# Fitting a nanobody to a charged and greasy helix

A surface that mixes acidic and hydrophobic side chains asks two things of a binder: cover the greasy groups, and leave the charges with either water or a polar partner. The polymerase nucleotidyl transferase domain-containing protein from Chromatiaceae poses this problem along a helix and a neighboring strand.

Target sequence: MKTNNPHIPDTQASITEPKACPGADPVIVDCATQLKQALGERLRELWLYGSRACGNARPDSDDDLLVLLDRDVTELRERILDVQVDMLDRHDALVTTLLHTQDDWRQQQGDPLAINIAREAVRL

Starting nanobody (VHH) sequence: EVQLVESGGGVVQPGGSLRLSCAASGFSVSLALMYWYRQAAGIERELIASIGLSGRTNYVDSVKGRFTISRDNSENTMYLQMNSLRAEDTGLYYCTAKEVIIRYGVIIGAFNYWGQGTLVTVSS

Modelled complex:
């Protein structure tokens, strides 16, 4: 039983904190730069979604990334993990990835998750 | 079964000190991002301190210089040393953890764990 704690929504944060520009966060910019360098033209699209994209982020919020590749192969996954570990080491930032090929993602656009991401995501 | 058990709360005079403990079971504190939150009566919960996988610590301005977060891997326990306590520090203190999830070679998420809280009362 790994999720026995209630998650308490942050219903008052939007009143007391100014909305941040998610694409301008230096940690997110650094992460995006490292991923683009590591993956090159194999990275087709990179999007920020979740609480950081929609302005509800807390300081401990994850950085949720949608990573669309031309091909999903082990070598590229290893490069992504290296960047994720680097973000943990240098920024204590937990960067999570939802990883798909561009073609596979296109075929999932009817799914509730894909619809929510399309509504909120910020292109990086 | 994953558990986070806080202890060390109590009643203390202004200027006094307390040491909170967060004993973890079911995962290793060395492999998690860990946090202390506090919640004063009638207001929203706030993140006050964090410790990353590398051991880097962060604090909100209101506790910086007075509180110290630390981790003892051999005891699988996180601590919050609270010095120079003020009436405004009164509240429920929660420990939380994010255990990183790696699947198929990338970080895809984290399990989020919350303790039940320990009460700190600072009164003259």
């Amino acid at each position: 039983m790994k999720t026995n704690n209630p998650h308490i929504p942050d219903t008052q944060a939007s009143i007391t904190e100014p909305k941040a520009c998610p694409g301008a966060d230096p940690v997110i910019v650094d992460c995006a730069t490292q991923l683009k360098q590591a993956l090159g033209e194999r990275l087709r699209e990179l999007w920020l979604y979740g609480s950081r994209a929609c302005g509800n982020a807390r300081p401990d919020s994850d950085d949720d990334l949608l990573v669309l590749l031309d091909r999903d192969v082990t070598e590229l996954r290893e490069r992504i993990l290296d960047v994720q570990v680097d973000m943990l080491d240098r920024h204590d930032a937990l960067v999570t990835t939802l990883l798909h090929t561009q073609d596979d993602w296109r075929q999932q656009q009817g799914d509730p998750l894909a619809i929510n991401i399309a509504r909120e995501a910020v292109r990086l | 079964e994953v558990q986070l058990v806080e202890s060390g709360g109590g009643v203390v005079q202004p200027g006094g000190s307390l040491r909170l403990s967060c004993a973890a079971s079911g995962f290793s504190v060395s492999l998690a991002l860990m946090y202390w939150y506090r919640q004063a009566a009638g207001i929203e919960r706030e993140l006050i301190a964090s410790i990353g996988l590398s051991g880097r610590t962060n604090y909100v301005d209101s506790v910086k210089g007075r509180f110290t977060i630390s981790r003892d891997n051999s005891e699988n326990t996180m601590y919050l040393q609270m010095n120079s306590l003020r009436a405004e520090d009164t509240g429920l203190y929660y420990c939380t953890a994010k255990e990183v999830i790696i699947r198929y070679g990338v970080i895809i998420g984290a399990f989020n764990y919350w303790g039940q809280g320990t009460l700190v009362t600072v009164s003259s």

All structures and binding effects described here are computed predictions, not experimental measurements. Residues are numbered sequentially along each chain, not by an antibody scheme. Every replacement is made in the binder, on the best design so far.

## Mutant 1

After replacing serine 54 with arginine and tyrosine 113 with threonine, the binder is predicted to bind more tightly than the starting design. In CDR2, Ser54 only grazes target Asp89. In a shifted pose, Arg54 forms salt bridges with target Asp86 and Asp89, rests against Val85 and hydrogen-bonds to the Asp82 backbone. Position 113 in CDR3 has no steady contact before or after. Charge pairing is the plausible explanation, though this mutant does not separate the replacements. Both are carried forward.

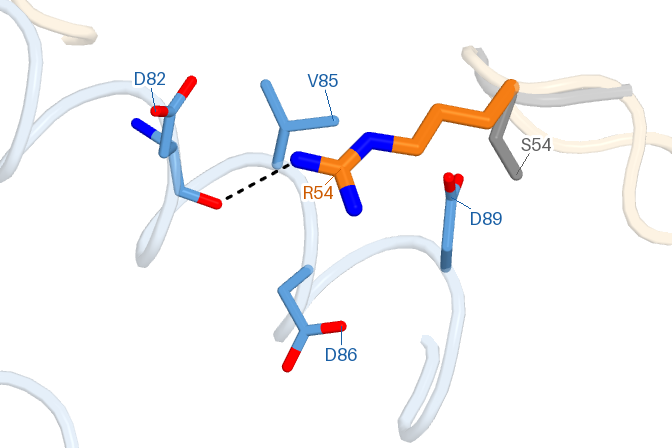
Serine 54 to arginine, with the old side chain gray, the new one orange, and target Asp82, Val85, Asp86 and Asp89 blue. Throughout, dashed lines are the polar contacts of just the one model drawn; only those that persist from model to model count as bonds in the text.

## Mutant 2

With isoleucine 107 changed to leucine, the binder is expected to rank below the best design so far. Both CDR3 residues hydrogen-bond through their backbone to target Gln84 and Thr97, but leucine trades contact with target Leu81 for Leu94. Binder Arg54 also swaps its salt bridges for one with target Asp82. The side chains are isomers, so shape seems to matter here. Ile107 stays.

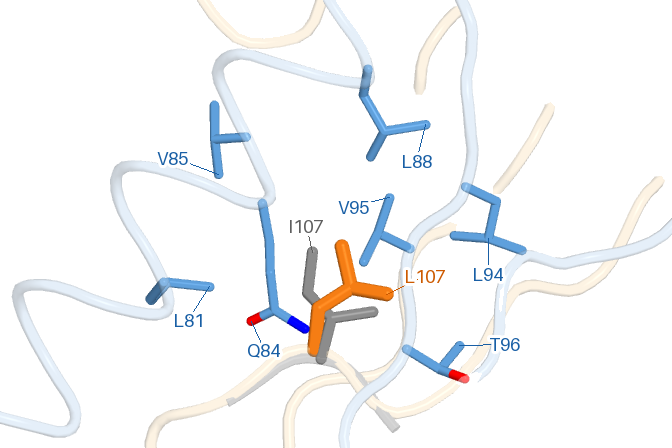
Isoleucine 107 to leucine, near target Leu81, Gln84 and Leu94.

## Mutant 3

In terms of predicted binding, isoleucine 107 to glutamate is a large step backward. No reliable pose emerges, so the new contacts are unknown. Isoleucine lies against target Leu81 and Gln84, where a carboxylate would probably shed water without gaining a compensating partner.

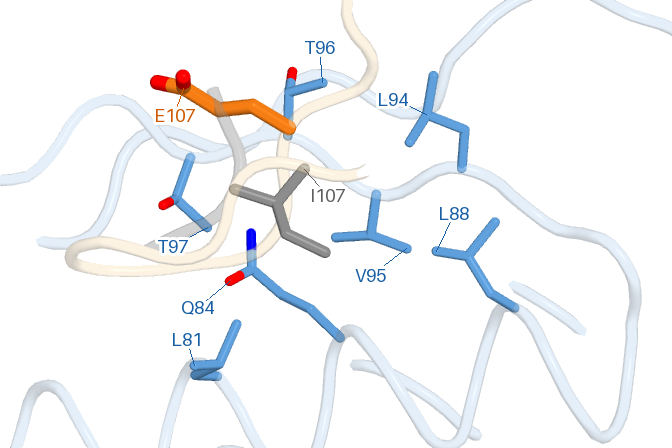
Isoleucine 107 to glutamate, overlaid on the earlier pose near target Leu81, Gln84 and Thr97.

## Mutant 4

After changing lysine 98 to histidine, the binder is predicted to bind more loosely. In CDR3, Lys98 only brushes target Asp92, whereas histidine contacts and hydrogen-bonds to target Asp60. The pose shifts, and binder Tyr35 loses its hydrogen bond to target Asp92. The new bond may not repay that rearrangement, and Lys98 stays.

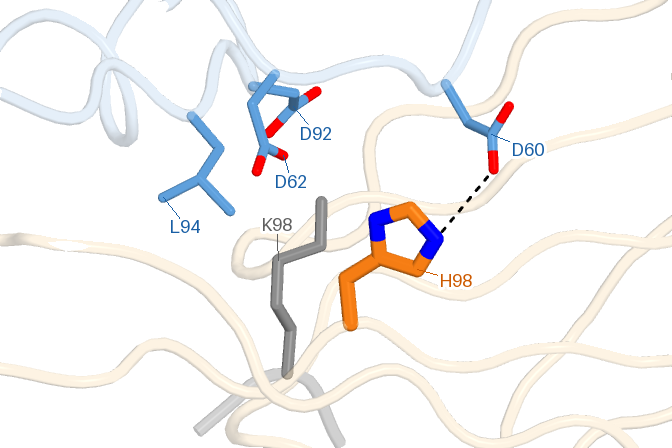
Lysine 98 to histidine, near target Asp60, Asp62 and Asp92.

## Mutant 5

With glycine 52 changed to aspartate, the binder is expected to rank above the best design so far. Gly52 in CDR2 grazes target Asp89, and aspartate makes no steady contact, so the benefit is probably indirect. The pose shifts: binder Leu33 settles on target Val85 and Asp89, and binder Tyr35 moves its hydrogen bond from target Asp92 to Asp89. Asp52 is carried forward.

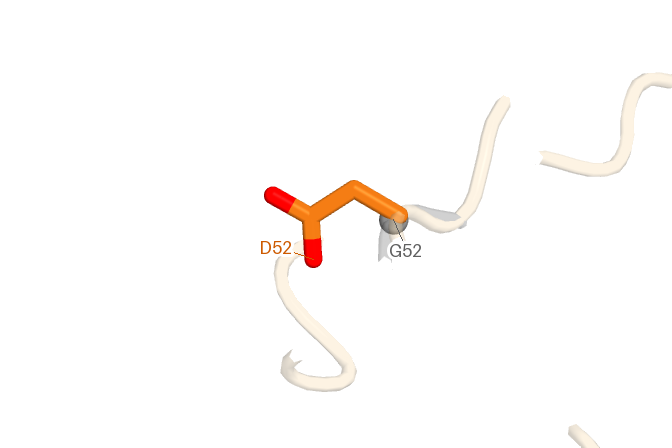
Glycine 52 to aspartate, with no target residue close enough to be drawn.

## Mutant 6

In terms of predicted binding, alanine 110 to arginine with asparagine 112 to histidine is a large step backward. In CDR3, Ala110 sits against target Leu88 and Leu94, while Asn112 skims target Asp92. The mutant cannot be placed with confidence. A long, charged arginine may fit poorly against leucines, but the histidine could also contribute. Neither is kept.

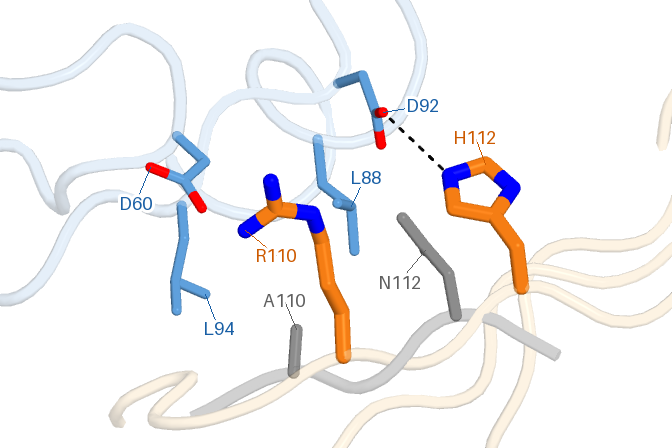
Alanine 110 to arginine and asparagine 112 to histidine, near target Leu88, Asp92 and Leu94.

## Mutant 7

After changing aspartate 52 to leucine, the binder is predicted to bind far more loosely. Unlike aspartate, leucine presses against target Asp89. The pose shifts, and the binder's Leu33 and Tyr35 lose the contacts that arrived with Asp52. A greasy group seems to displace a polar partner from the target's carboxylate, so an added contact need not help. Asp52 stays.

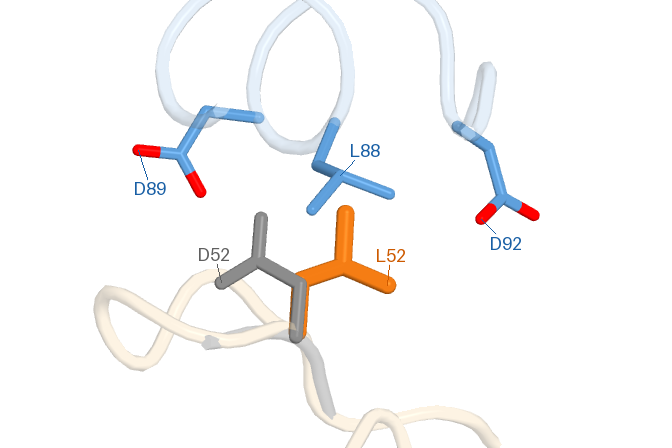
Aspartate 52 to leucine, near target Leu88, Asp89 and Asp92.

## Mutant 8

With glycine 105 changed to histidine, the binder is expected to rank below the best design so far. This CDR3 glycine lightly touches target Arg77 and Leu81, while histidine lies against target Thr74 and Arg77. These contacts do not explain the loss; perhaps the loop needs glycine's backbone freedom. Gly105 stays.

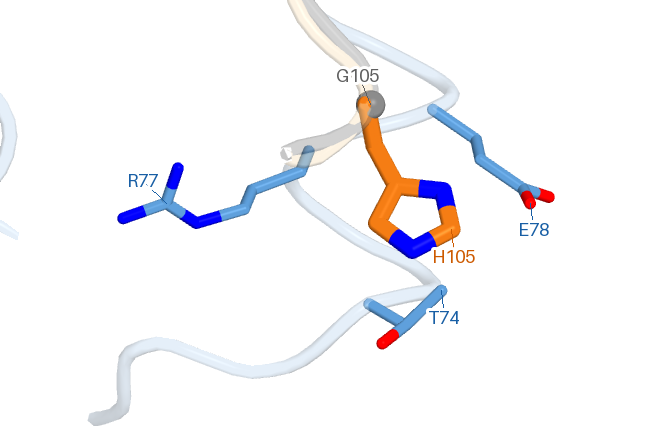
Glycine 105 to histidine, near target Thr74, Arg77 and Glu78.

## Mutant 9

In terms of predicted binding, leucine 33 to methionine with glycine 109 to tyrosine is a major setback. Leu33 in CDR1 rests on target Val85 and Asp89, and Gly109 in CDR3 just reaches target Leu94. The mutant has no dependable pose. Tyrosine may lack room, or flexible methionine may fit less well than leucine. Both are dropped.

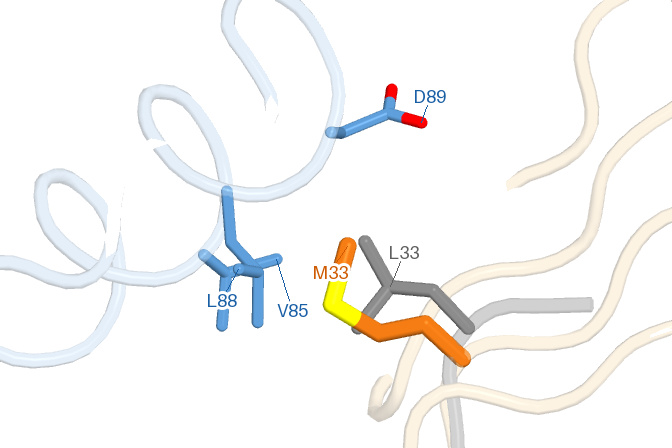
Leucine 33 to methionine, near target Val85, Leu88 and Asp89.

## Mutant 10

After changing isoleucine 107 to histidine, the binder is predicted to bind far more loosely. Isoleucine now nestles against target Leu81, Gln84 and Val85, while histidine yields no trustworthy pose. Together with leucine and glutamate, this polar ring suggests that the site favors both the hydrophobicity and the branching of Ile107, which stays.

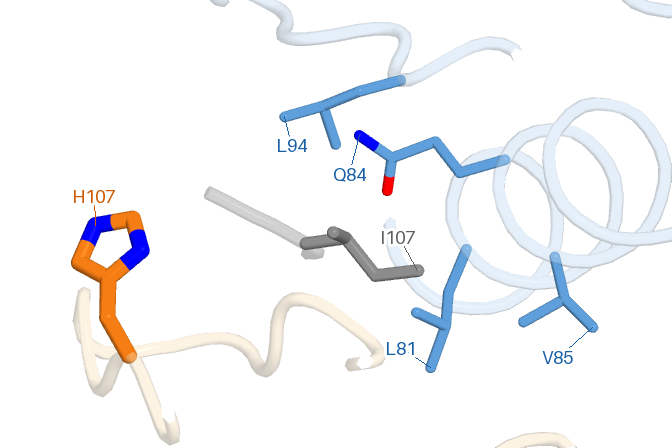
Isoleucine 107 to histidine, overlaid on the earlier pose near target Leu81, Gln84 and Val85.

## Mutant 11

With leucine 33 changed to histidine and arginine 54 to alanine, the binder is expected to rank far below the best design so far. His33 gives up leucine's contacts with target Val85 and Asp89 to touch Leu88 and hydrogen-bond to its backbone. Ala54 loses arginine's current salt bridge, to target Asp82. Binder Asp52 also approaches target Asp89, where like charges probably repel. Either replacement could be responsible, and neither is kept.

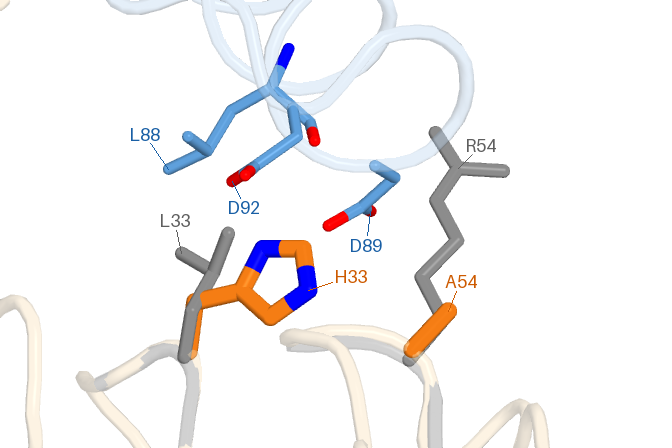
Leucine 33 to histidine and arginine 54 to alanine, near target Leu88, Asp89 and Asp92.

## Mutant 12

In terms of predicted binding, valine 106 to leucine is an improvement over the best design so far. Both CDR3 side chains lie against target Arg77 and Ile80. The longer leucine may fill the space by Ile80 and the carbon chain of Arg77 more snugly, although binder Ile102 loses contact with target Leu81. Leu106 is carried forward.

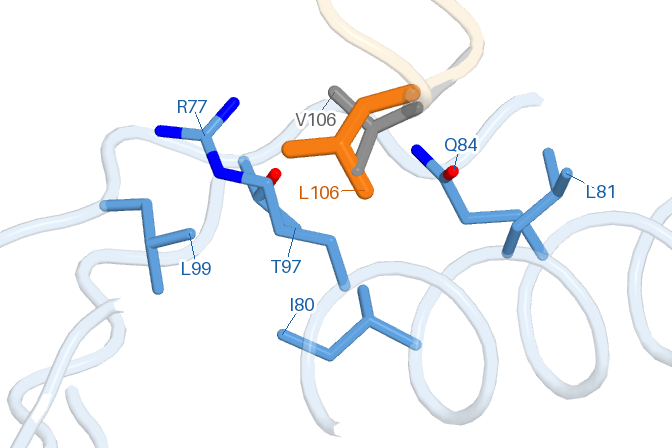
Valine 106 to leucine, near target Arg77, Ile80 and Leu99.

## Mutant 13

After changing tyrosine 104 to aspartate and isoleucine 108 to threonine, the binder is predicted to bind far more loosely. In CDR3, position 104 keeps its backbone hydrogen bond to target Arg77, and position 108 still grazes target Thr96, so the contacts leave the loss unexplained. Both replacements remove hydrophobic bulk that might support the loop, and both are discarded.

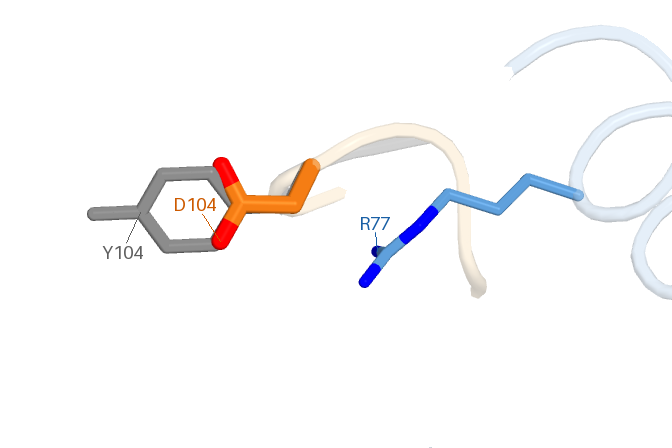
Tyrosine 104 to aspartate, near target Arg77.

## Mutant 14

With tyrosine 104 changed to lysine, the binder is expected to rank far below the best design so far. The backbone bond to target Arg77 survives, but the pose shifts: binder Leu33 leaves target Val85 and Asp89, and binder Tyr35 loses its bond to Asp89. Mutants with either charge here fare poorly, hinting that the aromatic ring matters, though only lysine is tested alone. Tyr104 stays.

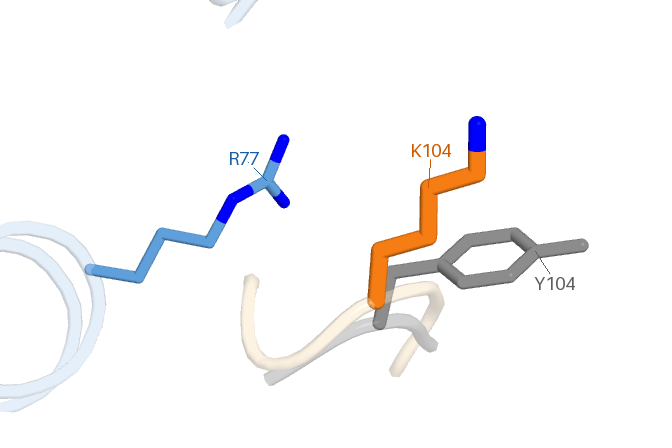
Tyrosine 104 to lysine, near target Arg77.

## Mutant 15

In terms of predicted binding, arginine 54 to serine is a step backward. Serine hydrogen-bonds to target Asp89, but the salt bridge to target Asp82 is gone. In the shifted pose, binder Leu33 and Tyr35 lose their hold on target Asp89, and the like-charged binder Asp52 moves against it. This single replacement supports a role for Arg54 itself, perhaps in anchoring the pose, and arginine stays.

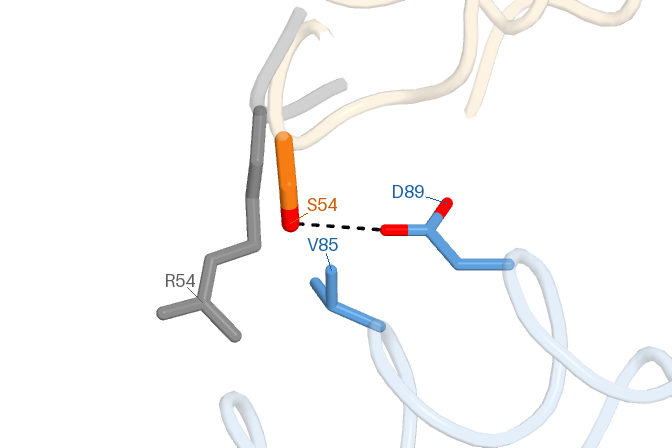
Arginine 54 to serine, near target Val85 and Asp89.

## Mutant 16

After changing isoleucine 108 to threonine and alanine 110 to aspartate, the binder is predicted to bind far more loosely. Beforehand, Ile108 skims target Thr96 and Ala110 rests on target Leu88; afterward, no reliable pose emerges. As with arginine at 110, a charge beside that leucine may be costly, but neither charge is tested alone, and Thr108 appears in another poor mutant. Neither replacement is kept.

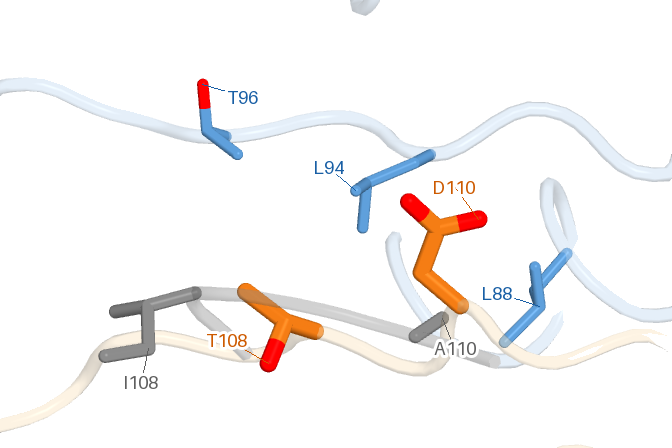
Isoleucine 108 to threonine and alanine 110 to aspartate, overlaid on the earlier pose near target Leu88, Leu94 and Thr96.

## What this target wants from a binder

The best design overall is mutant 12, predicted to bind far better than the start. It carries serine 54 to arginine, tyrosine 113 to threonine, glycine 52 to aspartate and valine 106 to leucine.

Final sequence: EVQLVESGGGVVQPGGSLRLSCAASGFSVSLALMYWYRQAAGIERELIASIDLRGRTNYVDSVKGRFTISRDNSENTMYLQMNSLRAEDTGLYYCTAKEVIIRYGLIIGAFNTWGQGTLVTVSS

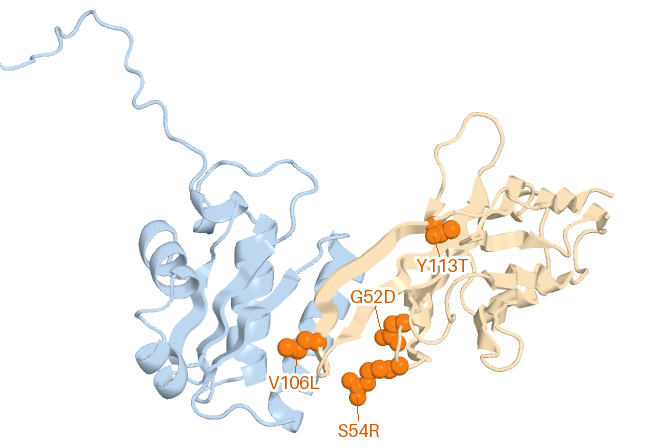
The final complex, with the target pale blue, the binder pale orange and side chains that differ from the start as orange spheres.

The predictions favor a closely fitted, hydrophobic CDR3: leucine at 106 against target Arg77 and Ile80, isoleucine at 107 against target Leu81, Gln84 and Val85, and probably a small alanine at 110 against target Leu88. They also favor keeping the binder's Tyr104 and Gly105, possibly for loop shape.

Around the acidic residues, they favor arginine at 54 paired with target Asp82 and lysine at 98 paired with target Asp92. In the preferred pose, binder Leu33 covers target Val85 and binder Tyr35 hydrogen-bonds to target Asp89, an arrangement that aspartate at 52 seems to support indirectly.

The predictions argue against charge, a polar ring or altered branching at 107, leucine at 52, histidine at 98 or 105, lysine at 104 and, less certainly, charge at 110. Several lower-ranked mutants gain a local contact while losing others elsewhere, so each replacement is best judged across the whole interface.